# Substitutions in a minibinder against an Aeromonas reverse transcriptase domain-containing protein

The target was a reverse transcriptase domain-containing protein from Aeromonas.

Target sequence: MNEPRWTVKFEVKPGSWVYVPTKQVADYGRRIHDELLKRYRCPRYYFHLQSGGHLAALQHHVDDHFFAHLDIKNFFGSISRTRITRSLKDILSYPIARDVAKKSTVPVSNGQSYSHCLPYGFVQSPLLASICLHRSYLGKVIERLYQTGYVRISLYMDDLIVSGMNESITKMAFELIKKAALKSHFELNQMKEAKQQPLIECFNIHLSHRSLDITNNRLISLAEQYRASDNDFVHDGIIGYIKSVNPAQLAIFSQLI

Starting binder: MIKELNKEQIDEKLEELLKIYEKQSKYLSSKGDSDGQEALADWVLKKMKEYRNGYLKYLEENK

Predicted complex (target, then binder):
Amino acid sequence: MNEPRWTVKFEVKPGSWVYVPTKQVADYGRRIHDELLKRYRCPRYYFHLQSGGHLAALQHHVDDHFFAHLDIKNFFGSISRTRITRSLKDILSYPIARDVAKKSTVPVSNGQSYSHCLPYGFVQSPLLASICLHRSYLGKVIERLYQTGYVRISLYMDDLIVSGMNESITKMAFELIKKAALKSHFELNQMKEAKQQPLIECFNIHLSHRSLDITNNRLISLAEQYRASDNDFVHDGIIGYIKSVNPAQLAIFSQLI
Amino acid sequence: MIKELNKEQIDEKLEELLKIYEKQSKYLSSKGDSDGQEALADWVLKKMKEYRNGYLKYLEENK
């Protein structure tokens, strides 16, 4: 019958599965990814689709004074096969959109009202999730907020940061996004959110006005990795990362190794 | 017509807008009125755009 679509799957935490696709599925994912990029562009504030990683997303905000953070709970798992088809049908014909949705989704692991969702690990999953988000009501509210010019917005996978020059505008944007997520059936992780404030933590980095600082816990963890390896490429990578975030922290780091 | 708004006027209008949003959003949530929430968001976003246009006009005319 059908060939297996992944070689390994593993649970990184309860209900959160990662799939290692077969070569054939990975090749399919790359083809779909490239084809979709010819037909659809997400805004540049989808930083996981841009170069520069999570650091570029944080750097986008540093000129502002107030920051808020929202985390989309089970982001890929909230993207059903039907949601993918609906989002893609006007980009690709309905039959092609349905075929892409079938080939890009796996059975849900929890009691959801739908049977299949995007998996972490497939090549096309970040782009498909971004298209589904951007075409949702939540995505439209985010875009309208962005277009007002009063706030800066970044998305990096399931992490959304909004910032502004003052507390009131940042608070309004934060609340508008929360209501839009509820209406769009995206659940937010309230334990990970940060309401508008002058300093937030995301990606183990403290973000504040014109400052990025790697957290002390992360510096200690990086020092442990540095000491545990004799590989010069690992060492250079760690030093380079710290330099890219905040070179002043190299002095502190040298004391930890 | 686009009315000029300087930076202090923008801050005042955005603060007022937040207060209206919080009050109306709370009321609509108590009624379970998700269509009302969507309409409120649309109105707020239109107002924010209107205020931005007023500020841009002020900046242009006060070069």
């Amino acid at each position: 019958m059908n060939e297996p679509r992944w070689t390994v799957k593993f649970e990184v935490k309860p209900g959160s599965w990662v799939y290692v696709p077969t070569k054939q599925v990975a090749d399919y994912g790359r083809r779909i990814h490239d084809e979709l990029l010819k037909r659809y562009r997400c805004p540049r504030y989808y930083f996981h689709l841009q170069s520069g990683g999570h650091l570029a997303a944080l750097q986008h905000h540093v000129d502002d004074h107030f920051f808020a953070h929202l985390d989309i709970k089970n982001f890929f798992g909230s993207i059903s096969r039907t949601r993918i088809t609906r989002s893609l049908k006007d980009i690709l014909s309905y039959p092609i959109a349905r075929d892409v949705a079938k080939k890009s989704t796996v059975p849900v692991s929890n009691g959801q009202s739908y049977s299949h969702c995007l998996p972490y690990g497939f090549v096309q999953s970040p782009l498909l999730a971004s298209i589904c988000l951007h075409r949702s009501y939540l995505g439209k509210v985010i875009e309208r907020l962005y277009q007002t010019g009063y706030v800066r917005i970044s998305l990096y996978m399931d992490d959304l940061i909004v910032s502004g020059m003052n507390e009131s505008i940042t608070k309004m944007a934060f609340e508008l996004i929360k209501k839009a997520a509820l209406k769009s059936h995206f659940e937010l992780n309230q334990m990970k959110e940060a309401k508008q404030q002058p300093l937030i933590e995301c990606f183990n980095i403290h973000l504040s006005h014109r400052s990025l600082d790697i957290t002390n816990n992360r510096l200690i963890s990086l020092a442990e990795q540095y000491r545990a390896s004799d590989n010069d490429f690992v060492h250079d990578g760690i030093i380079g990362y710290i330099k890219s975030v905040n070179p002043a922290q190299l002095a502190i780091f040298s004391q930890l190794i | 017509m686009i009315k000029e708004l300087n930076k202090e006027q923008i801050d005042e209008k955005l603060e007022e807008l937040l207060k209206i949003y919080e009050k109306q959003s709370k009321y609509l949530s108590s009624k379970g009125d998700s269509d009302g929430q969507e309409a409120l968001a649309d109105w707020v976003l239109k107002k924010m755009k209107e205020y931005r246009n007023g500020y841009l006009k002020y900046l242009e005319e006060n070069k």

All structures and outcomes described here came from computation, and none was measured in the laboratory.

## 1. K49M

K49M, in the binder's second helix, came out ahead of the starting design in the prediction and became the baseline. The lysine had only grazed target T148, whereas methionine lay against both Q147 and T148, although binder M48 lost touch with target I169. Either the added packing or the removal of a positive charge could have helped.

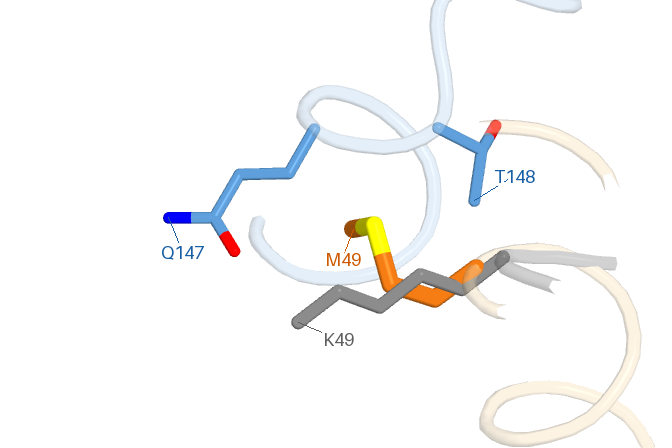
K49M beside target Q147 and T148, with the old side chain in gray, the new one in orange and target residues in blue. These views use one predicted model apiece and draw its polar contacts as dashes; the discussion ignores those that don't recur across predictions.

## 2. I10E

Computed binding went up with I10E, in the first helix, and this substitution was also carried forward. Like isoleucine, glutamate rested against target Y150, but it added a hydrogen bond, which probably suited the tyrosine's polar hydroxyl. Elsewhere, binder Y21 gained hydrogen bonds to target E175 and K179 while some other contacts lapsed, so the benefit may not have been purely local.

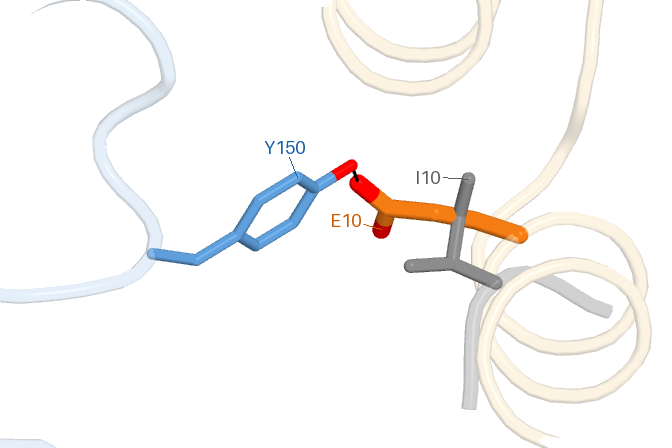
I10E next to target Y150.

## 3. S29D

S29D, in the first helix, left predicted binding essentially unchanged and was not kept. Aspartate turned a glancing contact with target K179 into a salt bridge, but binder Y21 lost its hydrogen bonds to target E175 and K179. One polar interaction may simply have been traded for others.

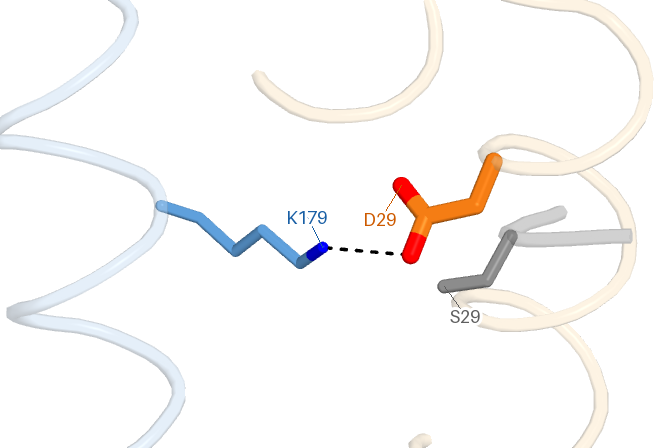
S29D and target K179.

## 4. S25Q

The design with S25Q was predicted to bind more weakly than the baseline. This first-helix serine had hydrogen-bonded to target K179, while glutamine only brushed E175 and K179. Binder Y21 also lost its bond to that lysine, suggesting that the longer side chain fitted poorly into the local polar network.

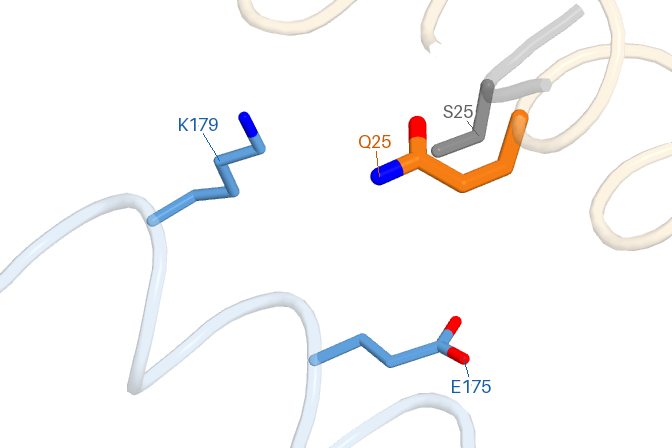
S25Q near target E175 and K179.

## 5. R52E

R52E, in the second helix, was computed to be strongly unfavorable. Glutamate retained the packing and backbone hydrogen bond with target Y150, but could not replace arginine's hydrogen bond to the backbone of T148. Binder Y21 and S25 lost their hydrogen bonds to the target too. A negative charge near backbone carbonyl oxygens was a plausible cause of the penalty.

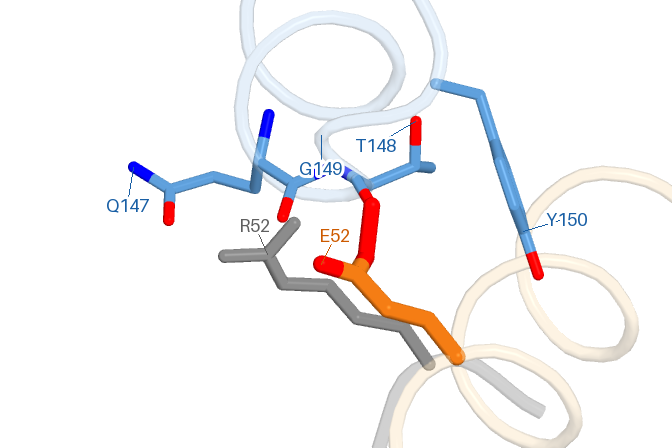
R52E alongside target Q147, T148, G149 and Y150.

## 6. K46R

With K46R the prediction was about level, and the baseline stood. The second-helix lysine had scarcely reached target R144, and arginine placed a like charge close to it. Any repulsion was apparently small or offset, perhaps by a new hydrogen bond from binder Q37 to target K179.

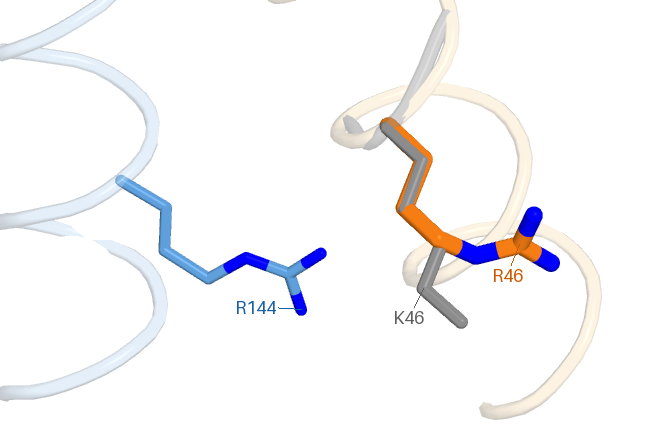
K46R beside target R144.

## 7. D42Q

Computed binding went down sharply with D42Q. The aspartate, in the second helix, had held target R144 through a salt bridge and a backbone hydrogen bond. Glutamine gave up both and bonded to target Y137 instead, while binder L18 and Y21 lost packing against target M172 and L176, respectively. A neutral amide seemed a poor replacement for the charge pair.

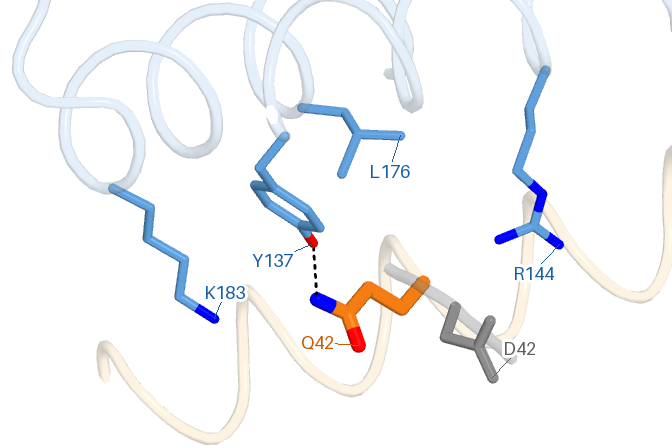
D42Q with target Y137, R144, L176 and K183.

## 8. Q37I

Q37I, early in the second helix, came out behind the baseline in the prediction. Both side chains leaned on target K179, and the contacts did not explain the difference. A polar amide may be a better neighbor for that lysine than a branched hydrocarbon.

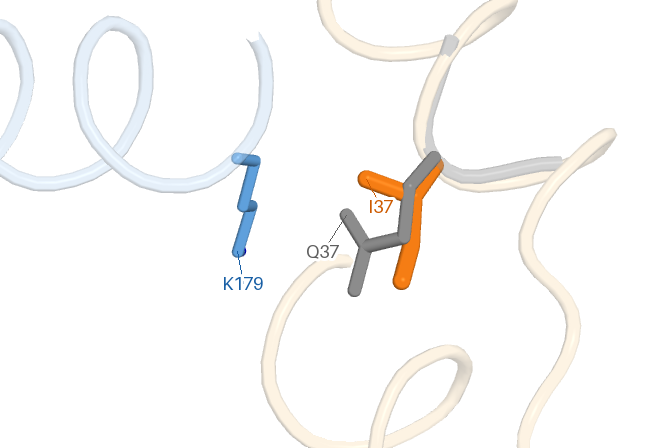
Q37I next to target K179.

## 9. E38Y

E38Y was expected to reduce affinity and was set aside. The second-helix glutamate had lain against target Y137 and formed a salt bridge with K183. Tyrosine offered only packing against K183, and binder D35 lost its own salt bridge to that lysine. New hydrophobic contacts by binder L45 and M48 apparently could not make up for the two charge pairs.

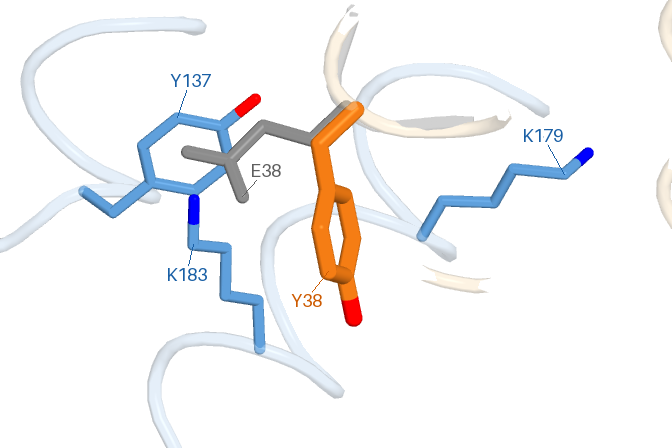
E38Y among target Y137, K179 and K183.

## 10. M49L

M49L made little difference to computed binding, so methionine stayed. Leucine only skimmed target Q147 and T148, where methionine had been in close contact. This suggested that the earlier gain at this position owed more to removing lysine than to methionine's packing.

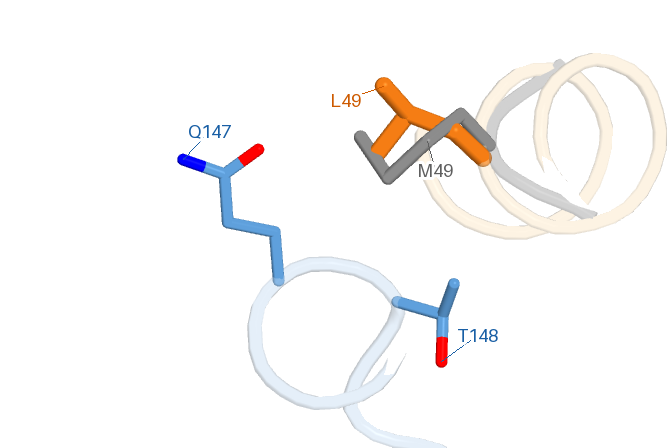
M49L beside target Q147 and T148.

## 11. E38G

The E38G design was predicted to bind more weakly. Glycine made no lasting contact with the target, and the salt bridge from binder D35 to target K183 disappeared again. Glycine can also destabilize a helix, but since both large and minimal replacements fell behind, the lost charge pairing was the simpler explanation.

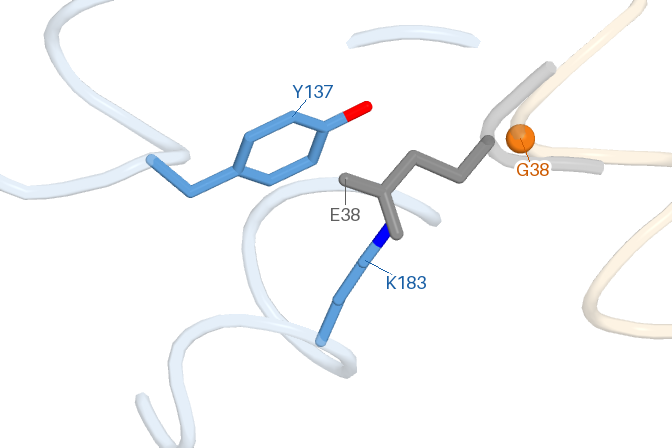
E38G near target Y137 and K183.

## 12. R52K

R52K was computed to be roughly neutral, and arginine was retained. Lysine sat against target T148 and Y150 and kept the backbone hydrogen bond with Y150, but lacked the bond to the T148 backbone. Glutamate had made the same local contacts and fared far worse, so charge probably mattered more here than that hydrogen bond.

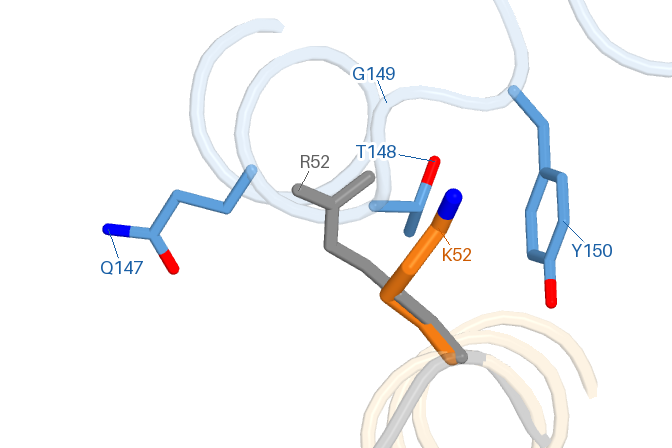
R52K alongside target Q147, T148, G149 and Y150.

## 13. L18A

L18A, in the first helix, was expected to enhance affinity, and this design became the baseline. Leucine had touched target S168, I169 and M172, whereas alanine reached only S168. Nearby, binder L14 gained contact with target I169, and binder E15 formed hydrogen bonds to target N166 and S168, though binder Y21 and S25 lost theirs to the target. The helix may have settled differently without the leucine.

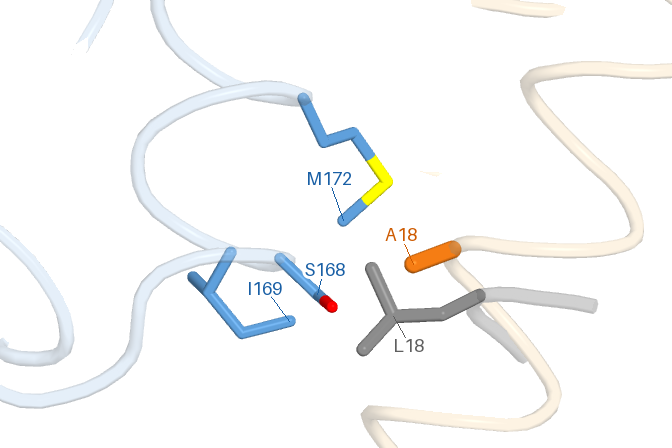
L18A facing target S168, I169 and M172.

## 14. A18I

A18I came out about even with the new baseline in the prediction, leaving alanine in place. Isoleucine restored contact with target I169 and M172, and the contacts just gained by binder L14 and E15 disappeared. Small size was therefore not required, and the contacts did not reveal why isoleucine matched alanine when leucine had not.

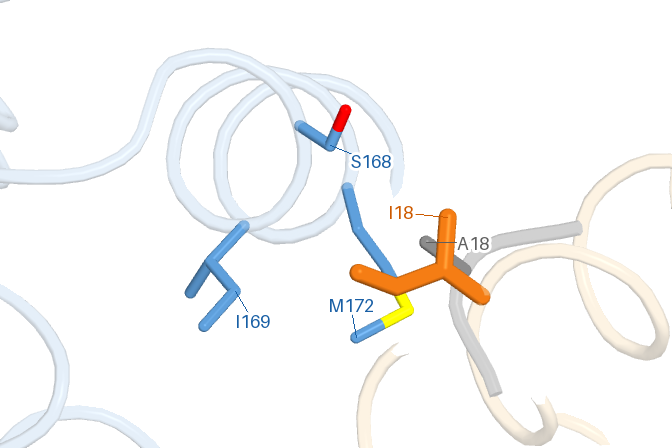
A18I facing target S168, I169 and M172.

## 15. L45S

With L45S, the design was predicted to bind far more weakly. This second-helix leucine had nestled against V141, R144 and L145 on a target helix. Serine touched only R144, and binder D42 lost its backbone hydrogen bond with that arginine. A small polar side chain presumably left the hydrophobic patch poorly covered.

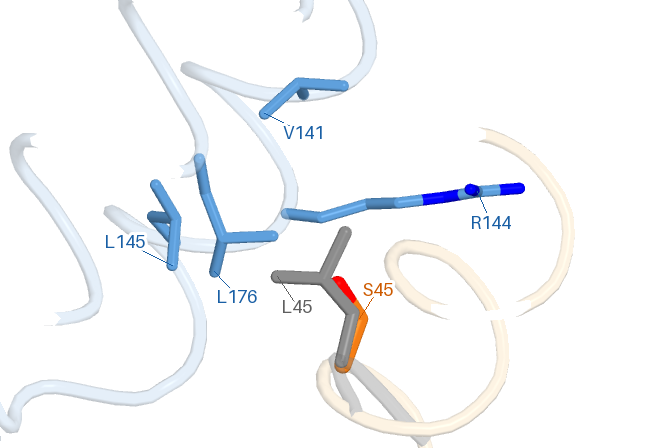
L45S with target V141, R144, L145 and L176.

## 16. M49N

Computed binding held about steady with M49N, which was not adopted. Asparagine made only marginal contact with target Q147 and T148, and the backbone hydrogen bond between binder D42 and target R144 was lost. Tolerance of a polar residue supported the idea that this position mainly benefited from shedding lysine's charge.

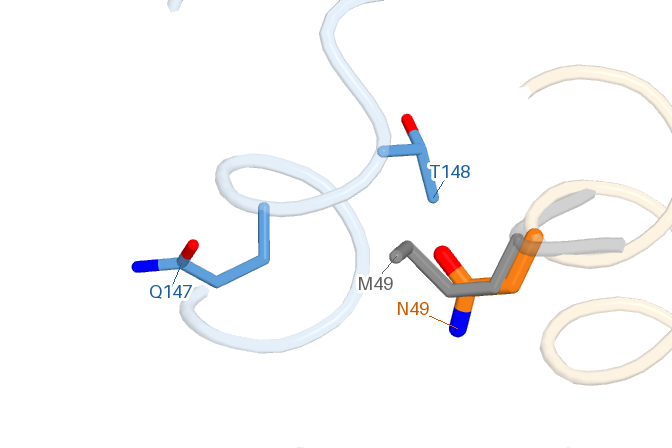
M49N beside target Q147 and T148.

## 17. E15D

E15D, in the first helix, had no appreciable effect on predicted affinity, and glutamate remained. The shorter aspartate lost the hydrogen bonds to target N166 and S168, while binder R52 picked up a contact with target G149. Those hydrogen bonds seemed to contribute little on balance.

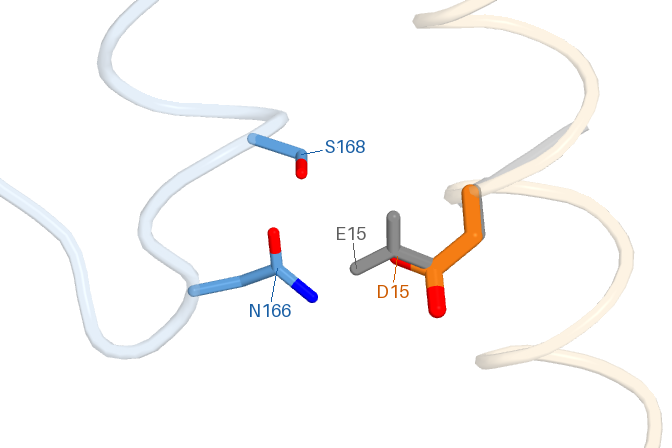
E15D near target N166 and S168.

## The best design and what the target favors

The best design combined K49M, I10E and L18A. It came out far ahead of the start in the prediction, with a confidently modelled interface.

Final binder: MIKELNKEQEDEKLEELAKIYEKQSKYLSSKGDSDGQEALADWVLKKMMEYRNGYLKYLEENK

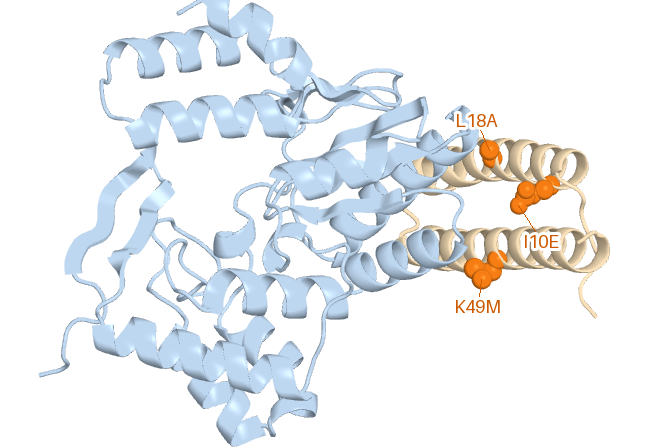
The whole final complex, with the target in pale blue, the binder in pale orange and side chains that differ from the start as orange spheres.

The predictions depended most on the binder's second helix. They favored an acidic D42 opposite target R144, a hydrophobic L45 against target V141 and L145, and arginine or lysine at position 52 beside target T148 and Y150. Neutralizing the first, making the second small and polar, or reversing the charge of the third carried the largest penalties. They also favored an acidic E38 paired with target K183, and the polar binder residues S25 and Q37 near target K179.

In the first helix, glutamate was preferred to isoleucine at position 10, next to target Y150, and position 18 did better with alanine than leucine, with isoleucine matching alanine. Binder position 49 accepted methionine, leucine or asparagine, with lysine the residue to avoid. Binder L17, Y21, V44 and M48 surrounded target M172 in the final model, but their importance was not tested. Overall, the predictions favored preserving the hydrophobic contact at binder L45 and the charges flanking it, while an extra salt bridge from position 29 brought no clear gain.